Designing a minibinder for an Acinetobacter SMI1/KNR4 family protein

This site mixes oil with charge. Nonpolar and aromatic side chains, which favor being covered, lie among glutamates and aspartates, which need water or a polar partner. A binder has to bury the first kind without stranding the second. The structures and binding outcomes here all come from computer prediction, and none is a laboratory measurement.

The target, an SMI1/KNR4 family protein: MKIFDIYIQKFSELVSLLPKSFVLWLDTNESIEPWKTFENDYKKLDNFFQIIQKKFPKSSLIPLAYIHDPSGFVNDSWPIVALFDLKDNFKIRVYDFGSSKNSPWDNFSYDSFDLWLNVVRVESNSYKEEMIQLEKFYKDT

The starting binder, 87 residues long: MSEEEIRAMRREISILEREEELLRAQIAKANRKMRALWQELKGEGQIKMTEEEFGTQFGYPFRGRENRLKQVLERLVILRALNAAAS

In silico complex, binder last:
């Protein structure tokens, strides 16, 4: 089963509107830690979508990736989610579910998936280097 | 305090000072990478965010590092005061 199949299952014909670069990118299974995709986990995609629709019921937002634990090594924090905004030219919205109010970064976006991915790749490379250093430090002390 | 307790405290201070140095270096490097990327994207007209706004989004994965640095600094204040009293 290809990773994109969960999007076809959930959204049907709407998937034809998503950027082809996103579909191709999912097939690469590229590591962009700490960001994660939904992989082939339909239940996780569906759960995120239901939470988003409950919070933004008039929106057309499709989740594409998330950070599970943005506060570090603690697994109890609210996720940060990247979302396609179908009503605004498929801009990427980055939303922190831990926010108790609409914050400025709820309104900040990347103009395209390709721009978001380029930024996330740079971020992920830095994150991976730092995690290797920290893991060695904690192992050695 | 026993001699053994003093030695353990001084070892903890040394470990935390090394951790502080590592965390500060990582945060500084991340900020330099973020600023360089922001300047490139802004100069090419690809984003309209201010540096501060971009740094907030770029900084999400690194929030844990800053929180840990605060904890390390708070612990060092306490340990250094106890060490001075033991001298």
């Amino acid at each position: 089963m290809k990773i994109f199949d969960i999007y076809i299952q959930k959204f049907s014909e709407l998937v034809s509107l998503l950027p082809k670069s996103f579909v191709l990118w999912l097939d690469t299974n590229e590591s962009i830690e700490p960001w994660k995709t939904f992989e082939n986990d339909y239940k996780k995609l569906d759960n995120f979508f239901q939470i988003i629709q409950k919070k933004f019921p008039k929106s057309s937002l499709i989740p594409l990736a998330y950070i599970h634990d943005p506060s570090g090594f603690v697994n109890d924090s609210w996720p940060i989610v990247a979302l396609f905004d179908l009503k605004d030219n498929f801009k990427i919205r980055v939303y922190d579910f831990g926010s108790s109010k609409n914050s400025p970064w709820d309104n900040f976006s990347y103009d395209s998936f390709d721009l978001w991915l380029n930024v996330v790749r740079v971020e992920s490379n830095s994150y991976k280097e730092e995690m290797i250093q920290l893991e060695k430090f904690y192992k050695d002390t | 305090m026993s001699e053994e307790e003093i030695r353990a405290m001084r070892r903890e201070i040394s470990i935390l000072e090394r951790e502080e140095e590592l965390l500060r270096a990582q945060i500084a490097k991340a900020n330099r990478k973020m600023r360089a990327l922001w300047q490139e994207l802004k100069g090419e007209g690809q984003i309209k965010m201010t540096e501060e706004e971009f740094g907030t989004q770029f900084g999400y994965p690194f929030r844990g590092r800053e929180n840990r640095l605060k904890q390390v600094l708070e612990r060092l204040v306490i340990l250094r005061a106890l060490n001075a009293a033991a001298s």

The binder meets the target with two helices and the loop between them. Each variant is compared with the baseline, the best design up to that point. Mutations are always in the binder.

Q: What is the predicted verdict on p.Gln57Ala/p.Pro61Ala?

A: Beneficial, and both mutations enter the baseline. In the second helix, Ala57 gives up glutamine's hydrogen bond to target Tyr110 and only grazes the surface. Ala61 keeps proline's contacts with target Pro34 and Glu123 but loses Tyr127. Since contacts are shed, the gain may come from alanine's comfort in a helix, though neither mutation is tested alone.

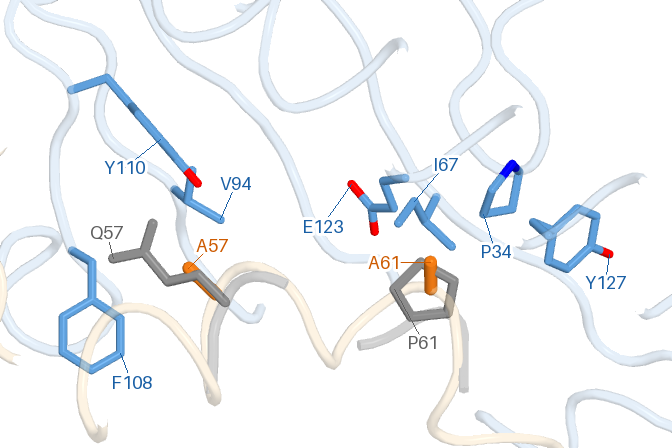
Close-up of p.Gln57Ala/p.Pro61Ala near target Pro34, Phe108, Tyr110 and Glu123, with old side chains gray, new ones orange and target residues blue. In every panel, a dashed line is a polar contact in that particular model; the description keeps to bonds found in a majority of the models.

Q: After p.Lys33Ile/p.Thr50Ser, is the binder predicted to attach better than before?

A: Yes, it attaches better, and this becomes the baseline. Lys33 in the first helix forms a salt bridge with target Glu129, whereas isoleucine merely brushes Val122 and Ser126. Loop position 50 has no lasting target contact either way. The contacts do not explain the gain, but that salt bridge appears dispensable.

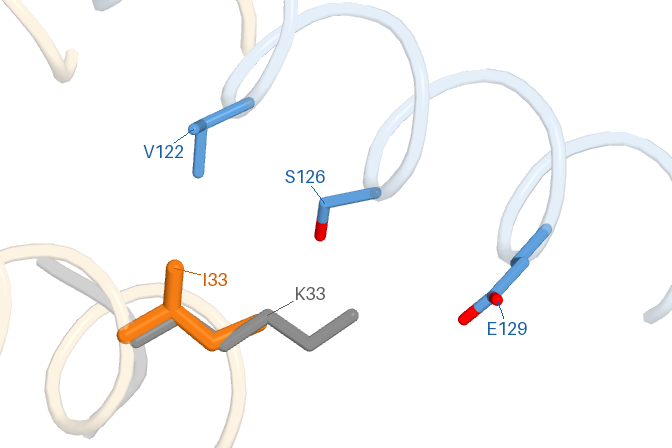
Close-up of p.Lys33Ile with target Val122, Ser126 and Glu129.

Q: Is the computed effect of p.Glu19Pro/p.Ala61Gly on affinity enhancing, neutral or detrimental?

A: Strongly detrimental. Proline in the first helix keeps target Phe137 but loses glutamate's packing and hydrogen bond with Tyr138. Gly61 trades alanine's packing on target Pro34 and Glu123 for a backbone hydrogen bond to Glu123. Proline and glycine both tend to destabilize helices, a plausible cause.

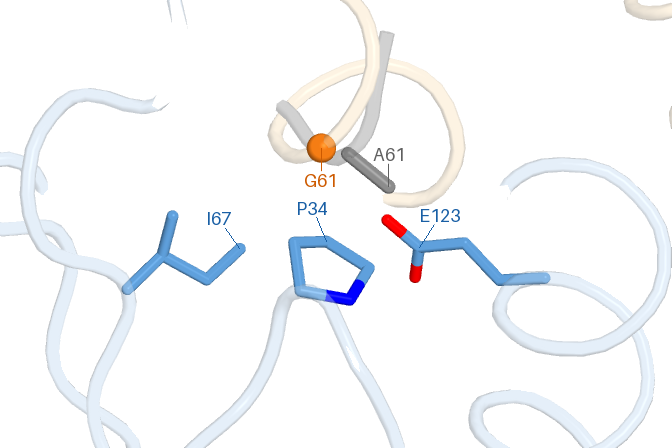
Close-up of p.Ala61Gly with target Pro34, Ile67 and Glu123.

Q: Could p.Arg11Tyr/p.Arg65Lys give the binder a tighter predicted hold?

A: No, a looser hold. Position 11 in the first helix stays clear of the target. In the second helix, Lys65 preserves arginine's salt bridge to target Glu130 and its contact with Leu134, but loses Tyr127. Arginine's broad, flat tip may supply packing that charge alone cannot replace.

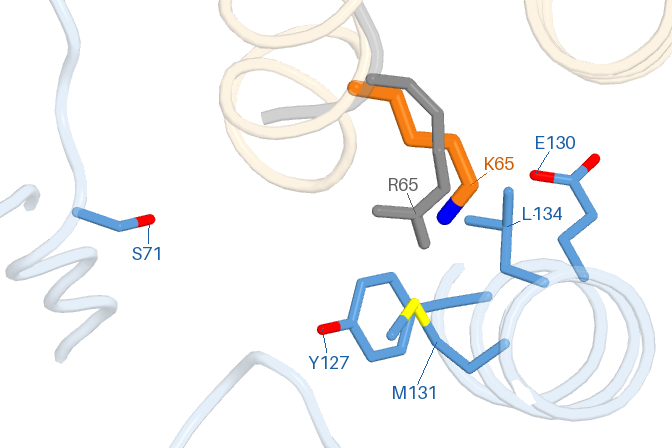
Close-up of p.Arg65Lys with target Tyr127, Glu130 and Leu134.

Q: What verdict does the prediction give on p.Leu41Trp/p.Arg68Val?

A: Detrimental, by a wide margin. Trp41 in the first helix adds target Asn118 and Val119 to leucine's contact with Leu115, while binder Leu37 loses Val119. In the second helix, Val68 gives up arginine's packing on target Phe73. The large ring may crowd its neighbor, or the short valine may be responsible.

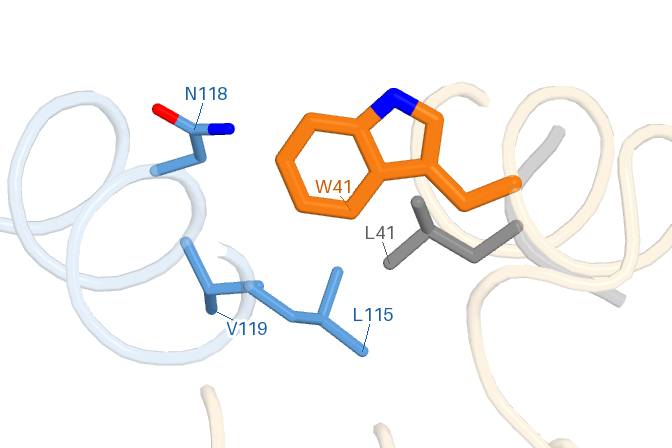
Close-up of p.Leu41Trp with target Leu115, Asn118 and Val119.

Q: With p.Glu19Tyr/p.Glu53Thr, is the binder expected to attach better?

A: No, about as before, so the baseline stays. Tyr19 keeps target Phe137 and gains Leu134, but loses the hydrogen bond to Tyr138. In the second helix, Thr53 exchanges a hydrogen bond to target Asn107 for packing on Phe108. New nonpolar contact may offset the lost polar bonds.

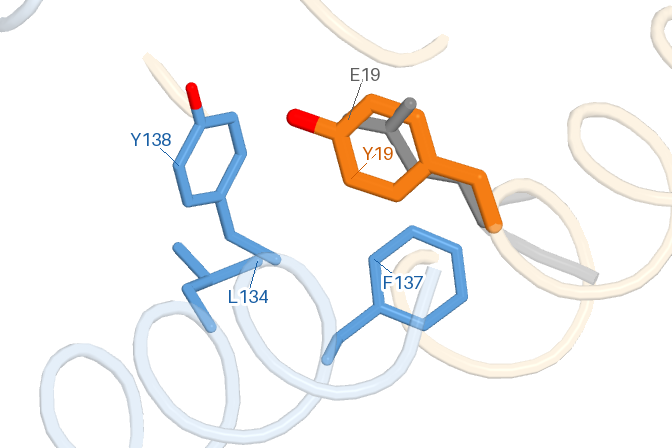
Close-up of p.Glu19Tyr with target Leu134, Phe137 and Tyr138.

Q: How should the predicted effect of p.Phe58Arg/p.Asn67Glu on affinity be classified?

A: Detrimental. Both sit in the second helix. Arg58 lies against target Glu123 as phenylalanine does, with no salt bridge to repay burying its charge. Glu67 loses asparagine's contact with target Val74. Either new charge could be poorly suited to these partly nonpolar surroundings.

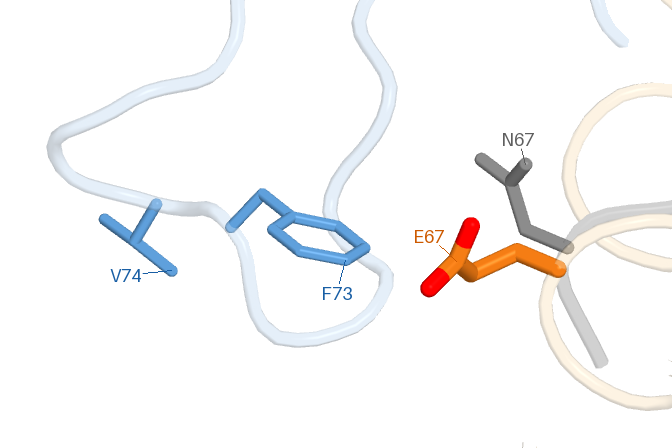
Close-up of p.Asn67Glu with target Phe73 and Val74.

Q: Might p.Gln26His/p.Phe54Leu tighten the modelled hold on the target?

A: No, the hold is far looser. His26 in the first helix retains glutamine's packing and its hydrogen bond to target Gln133, but loses the one to the Glu130 backbone. In the second helix, Phe54 rests on target Tyr110 and Val119, which leucine scarcely reaches. Polar geometry and nonpolar filling both seem to suffer.

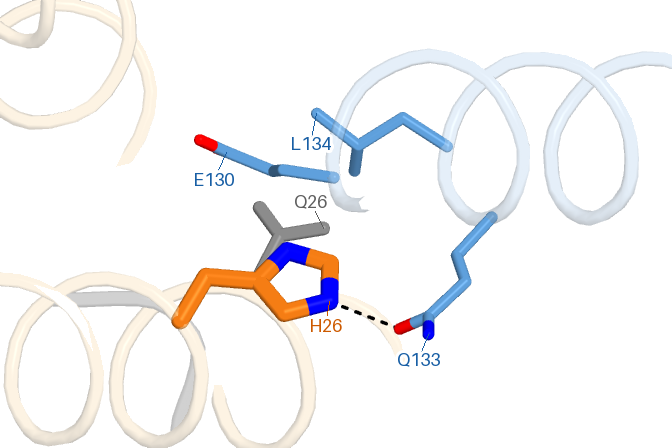
Close-up of p.Gln26His with target Glu130, Gln133 and Leu134.

Q: What is the computed verdict on p.Ile47Ala/p.Arg68Leu?

A: Detrimental. Alanine in the loop loses isoleucine's faint contact with target Leu115, while Leu68 packs on target Phe73 as arginine does. These small changes explain little. Binder Met49 and Phe54 also leave target Tyr110, so Ile47 may help position the loop region.

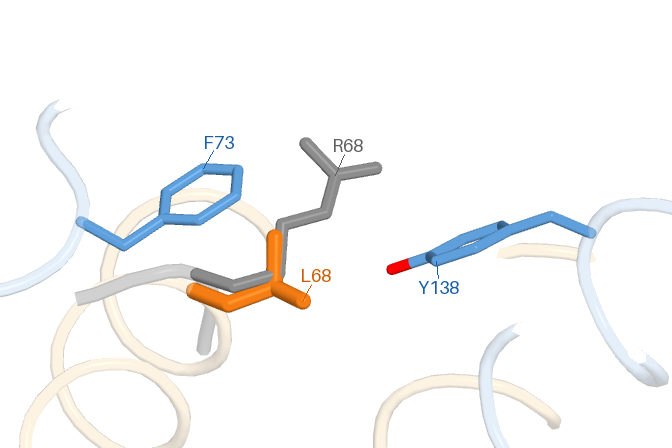
Close-up of p.Arg68Leu with target Phe73 and Tyr138.

Q: Does the prediction have the binder attaching better after p.Met49Lys/p.Leu73Gln?

A: No, it attaches less well. Met49 in the loop spreads over target Asn107, Phe108 and Tyr110, while lysine keeps only Phe108. Binder position 73 in the second helix has no stable target contact either way. A full charge may suit this aromatic patch poorly, or losing leucine may weaken the binder's own fold.

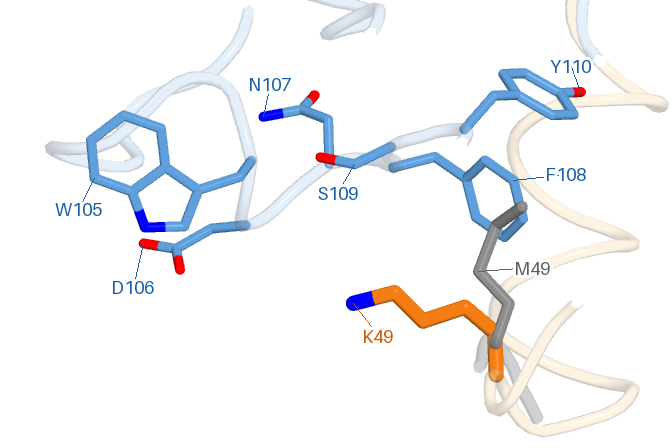
Close-up of p.Met49Lys with target Asn107, Phe108 and Tyr110.

Q: Is p.Glu53Leu/p.Ala61Phe predicted to be enhancing, neutral or detrimental for affinity?

A: Detrimental. Leu53 packs on target Asn107 and Phe108 but cannot keep the hydrogen bond to Asn107. Phe61 packs on the same target residues as alanine, Pro34 and Glu123. Meanwhile binder Tyr60 loses target Val94, and binder Phe62 loses Glu123 and Ser126, suggesting that the added bulk displaces its neighbors.

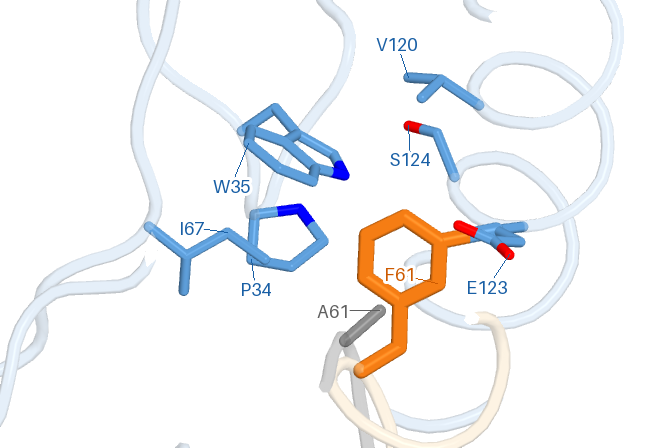
Close-up of p.Ala61Phe with target Pro34, Trp35 and Glu123.

Q: Could p.Leu37Ile/p.Glu53Ala strengthen the binder's computed grip?

A: No, the grip loosens. Leu37 in the first helix spans target Val119 and Val122, but isoleucine reaches only Val122. Ala53 loses the hydrogen bond to target Asn107 and hardly meets it. Isoleucine is as large and oily as leucine, so any cost at position 37 probably reflects its different branching.

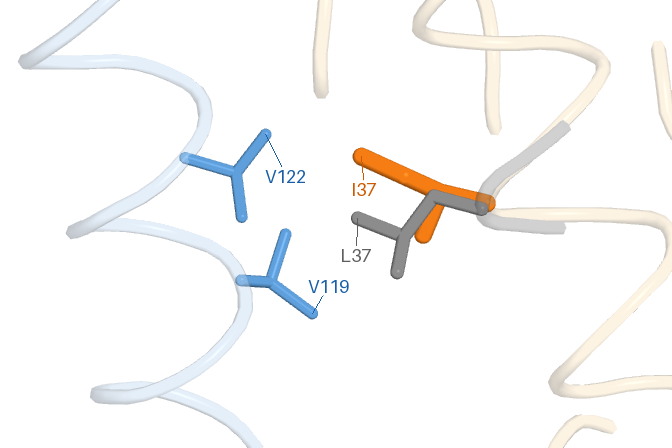
Close-up of p.Leu37Ile with target Val119 and Val122.

Q: What is the modelled verdict on p.Gln46Asp/p.Phe58Glu?

A: Severely detrimental. Loop position 46 only skims the target before and after, including acidic Asp111. Glu58 leaves target Glu123 to pack on Phe108 and hydrogen-bond to Tyr110, and binder Phe54 loses Tyr110 and Val119. Both mutations add negative charge near target acids, so repulsion is a reasonable inference.

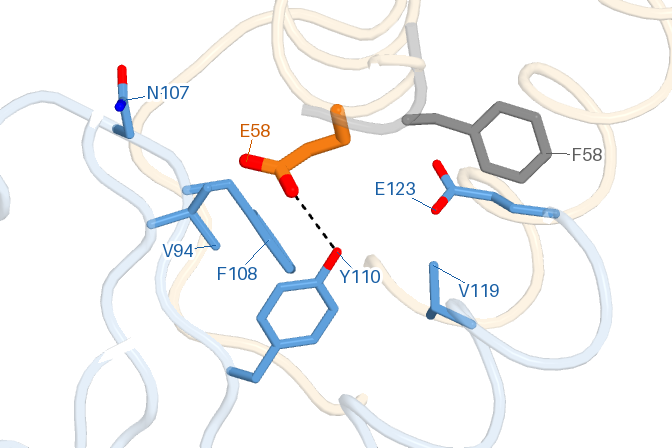
Close-up of p.Phe58Glu with target Phe108, Tyr110, Val119 and Glu123.

Q: Should the binder attach better after p.Leu37Trp/p.Ala57Tyr, according to the prediction?

A: No, it attaches far less well. In the baseline, Leu37 covers target Val119 and Val122, and Ala57 sits lightly by Phe108, Tyr110 and Glu123. The variant cannot be placed reliably on the target, so its contacts are unknown. The large rings may simply not fit.

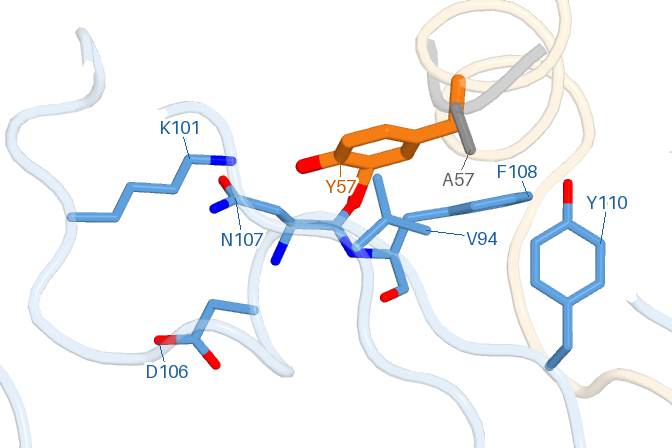
Close-up of p.Ala57Tyr with target Val94, Phe108 and Tyr110.

Q: How does p.Ile15Phe/p.Gln71Glu affect predicted affinity?

A: It is neutral, and neither mutation is kept. Phe15 in the first helix adds target Tyr138 to isoleucine's contacts with Phe137 and Thr141. In the second helix, Glu71 still packs on target Phe73 but loses glutamine's hydrogen bond to its backbone. The changes may cancel, or each may matter little.

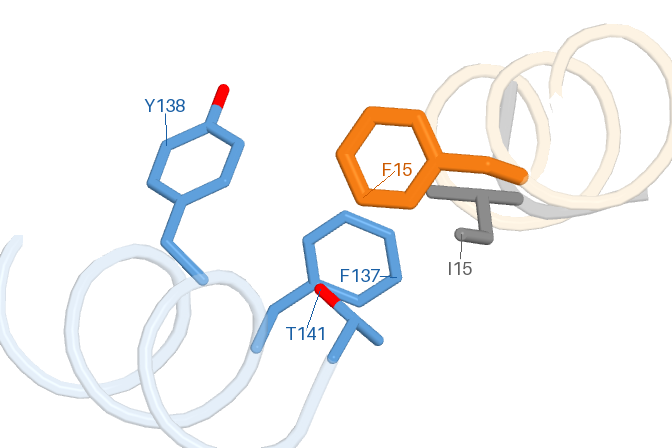
Close-up of p.Ile15Phe with target Phe137, Tyr138 and Thr141.

Q: Could p.Met49His/p.Glu66Asp give a tighter hold in the prediction?

A: Yes, a tighter hold, and both join the baseline. His49 keeps only target Phe108 of methionine's partners, and position 66 in the second helix stays off the target. Binder Leu23 gains target Leu134, Gln46 gains Leu115, and Phe54 shifts from Tyr110 to Phe108. Lys49 makes the same direct contact in a poorer variant, so that contact cannot explain the gain. Histidine's mostly uncharged ring may suit Phe108 better, although the partner mutations also differ.

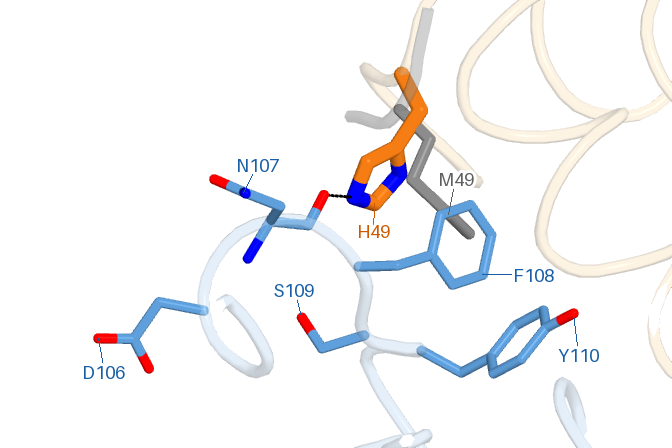
Close-up of p.Met49His with target Asn107, Phe108 and Tyr110.

Q: What is the expected verdict on p.Arg65Tyr/p.Asn67Gln?

A: Highly detrimental. Tyr65 packs on target Ser71, Glu130, Met131 and Leu134 and hydrogen-bonds to the Met131 backbone, but forfeits the salt bridge to Glu130. Gln67 moves from target Phe73 to Val74, and binder Gln26 loses its hydrogen bond to Gln133. Wider packing apparently cannot make up for leaving Glu130 without its positive partner.

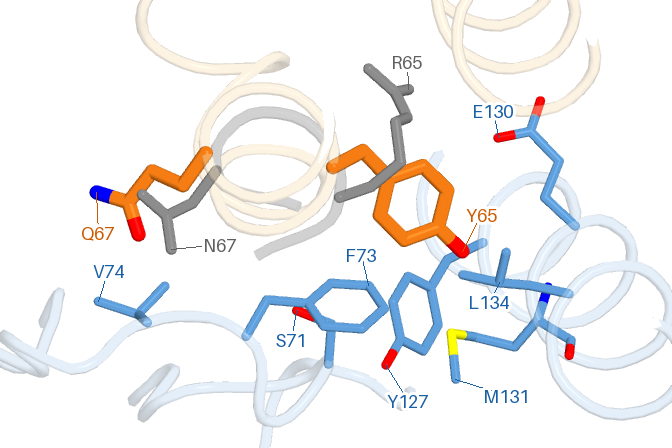
Close-up of p.Arg65Tyr/p.Asn67Gln with target Ser71, Phe73, Val74, Glu130, Met131 and Leu134.

Q: After p.Ala61His/p.Phe62Ser, is attachment predicted to improve?

A: No, the binder attaches less well. His61 keeps alanine's contacts and adds packing on target Tyr127 and a hydrogen bond to Glu123. Next to it, Phe62 covers target Glu123, Ser126, Tyr127 and Glu130, all of which serine abandons. Losing that broad ring probably outweighs anything histidine adds.

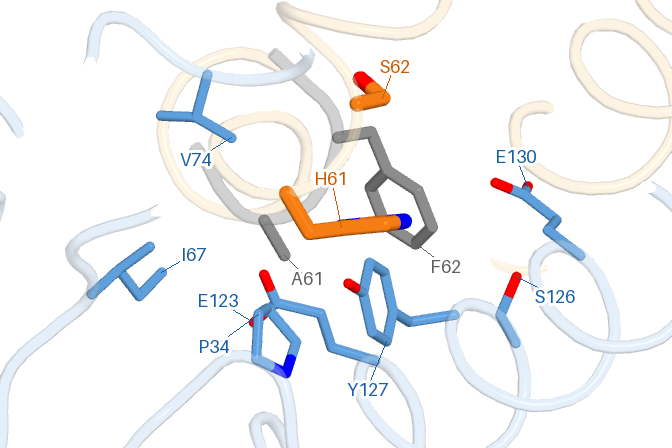
Close-up of p.Ala61His/p.Phe62Ser with target Pro34, Glu123, Ser126, Tyr127 and Glu130.

The best design overall carries p.Lys33Ile/p.Met49His/p.Thr50Ser/p.Gln57Ala/p.Pro61Ala/p.Glu66Asp. Its predicted binding is far better than the starting binder's, and its interface is modelled with confidence.

Its sequence: MSEEEIRAMRREISILEREEELLRAQIAKANRIMRALWQELKGEGQIKHSEEEFGTAFGYAFRGRDNRLKQVLERLVILRALNAAAS

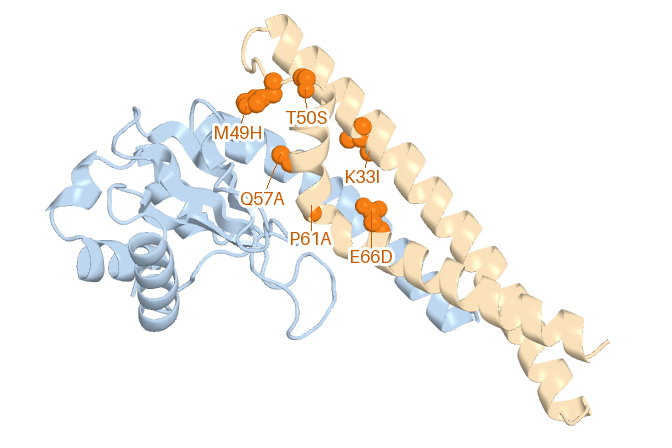
The whole final complex, with the target pale blue, the binder pale orange and side chains that differ from the start as orange spheres.

What does this target want? Because mutations come in pairs, preferences at single positions remain inferences. The predictions favor well-fitted nonpolar side chains: binder Ile15 and Leu22 against target Phe137, Leu37 across Val119 and Val122, and Leu41 on Leu115. They favor aromatic rings at binder 54, 58 and 62, covering target Phe108, Val119 and the helix face from Val122 to Glu130. Small alanines suit 57 and 61, and histidine suits 49.

Among polar groups, the predictions favor keeping binder Arg65 paired with target Glu130, and Gln26 hydrogen-bonded to Gln133 and the Glu130 backbone. Binder Lys29 and Arg63 also pair with target Glu129 and Asp96, and binder Tyr60 packs on Ile80 and Val94, though none of these is varied.

The predictions disfavor proline or glycine at the helical positions tried, large rings at 37, 41, 57 or 61, charge at 58, and smaller side chains at 54 or 62. They favor a close fit with the main charges paired over simply adding contact.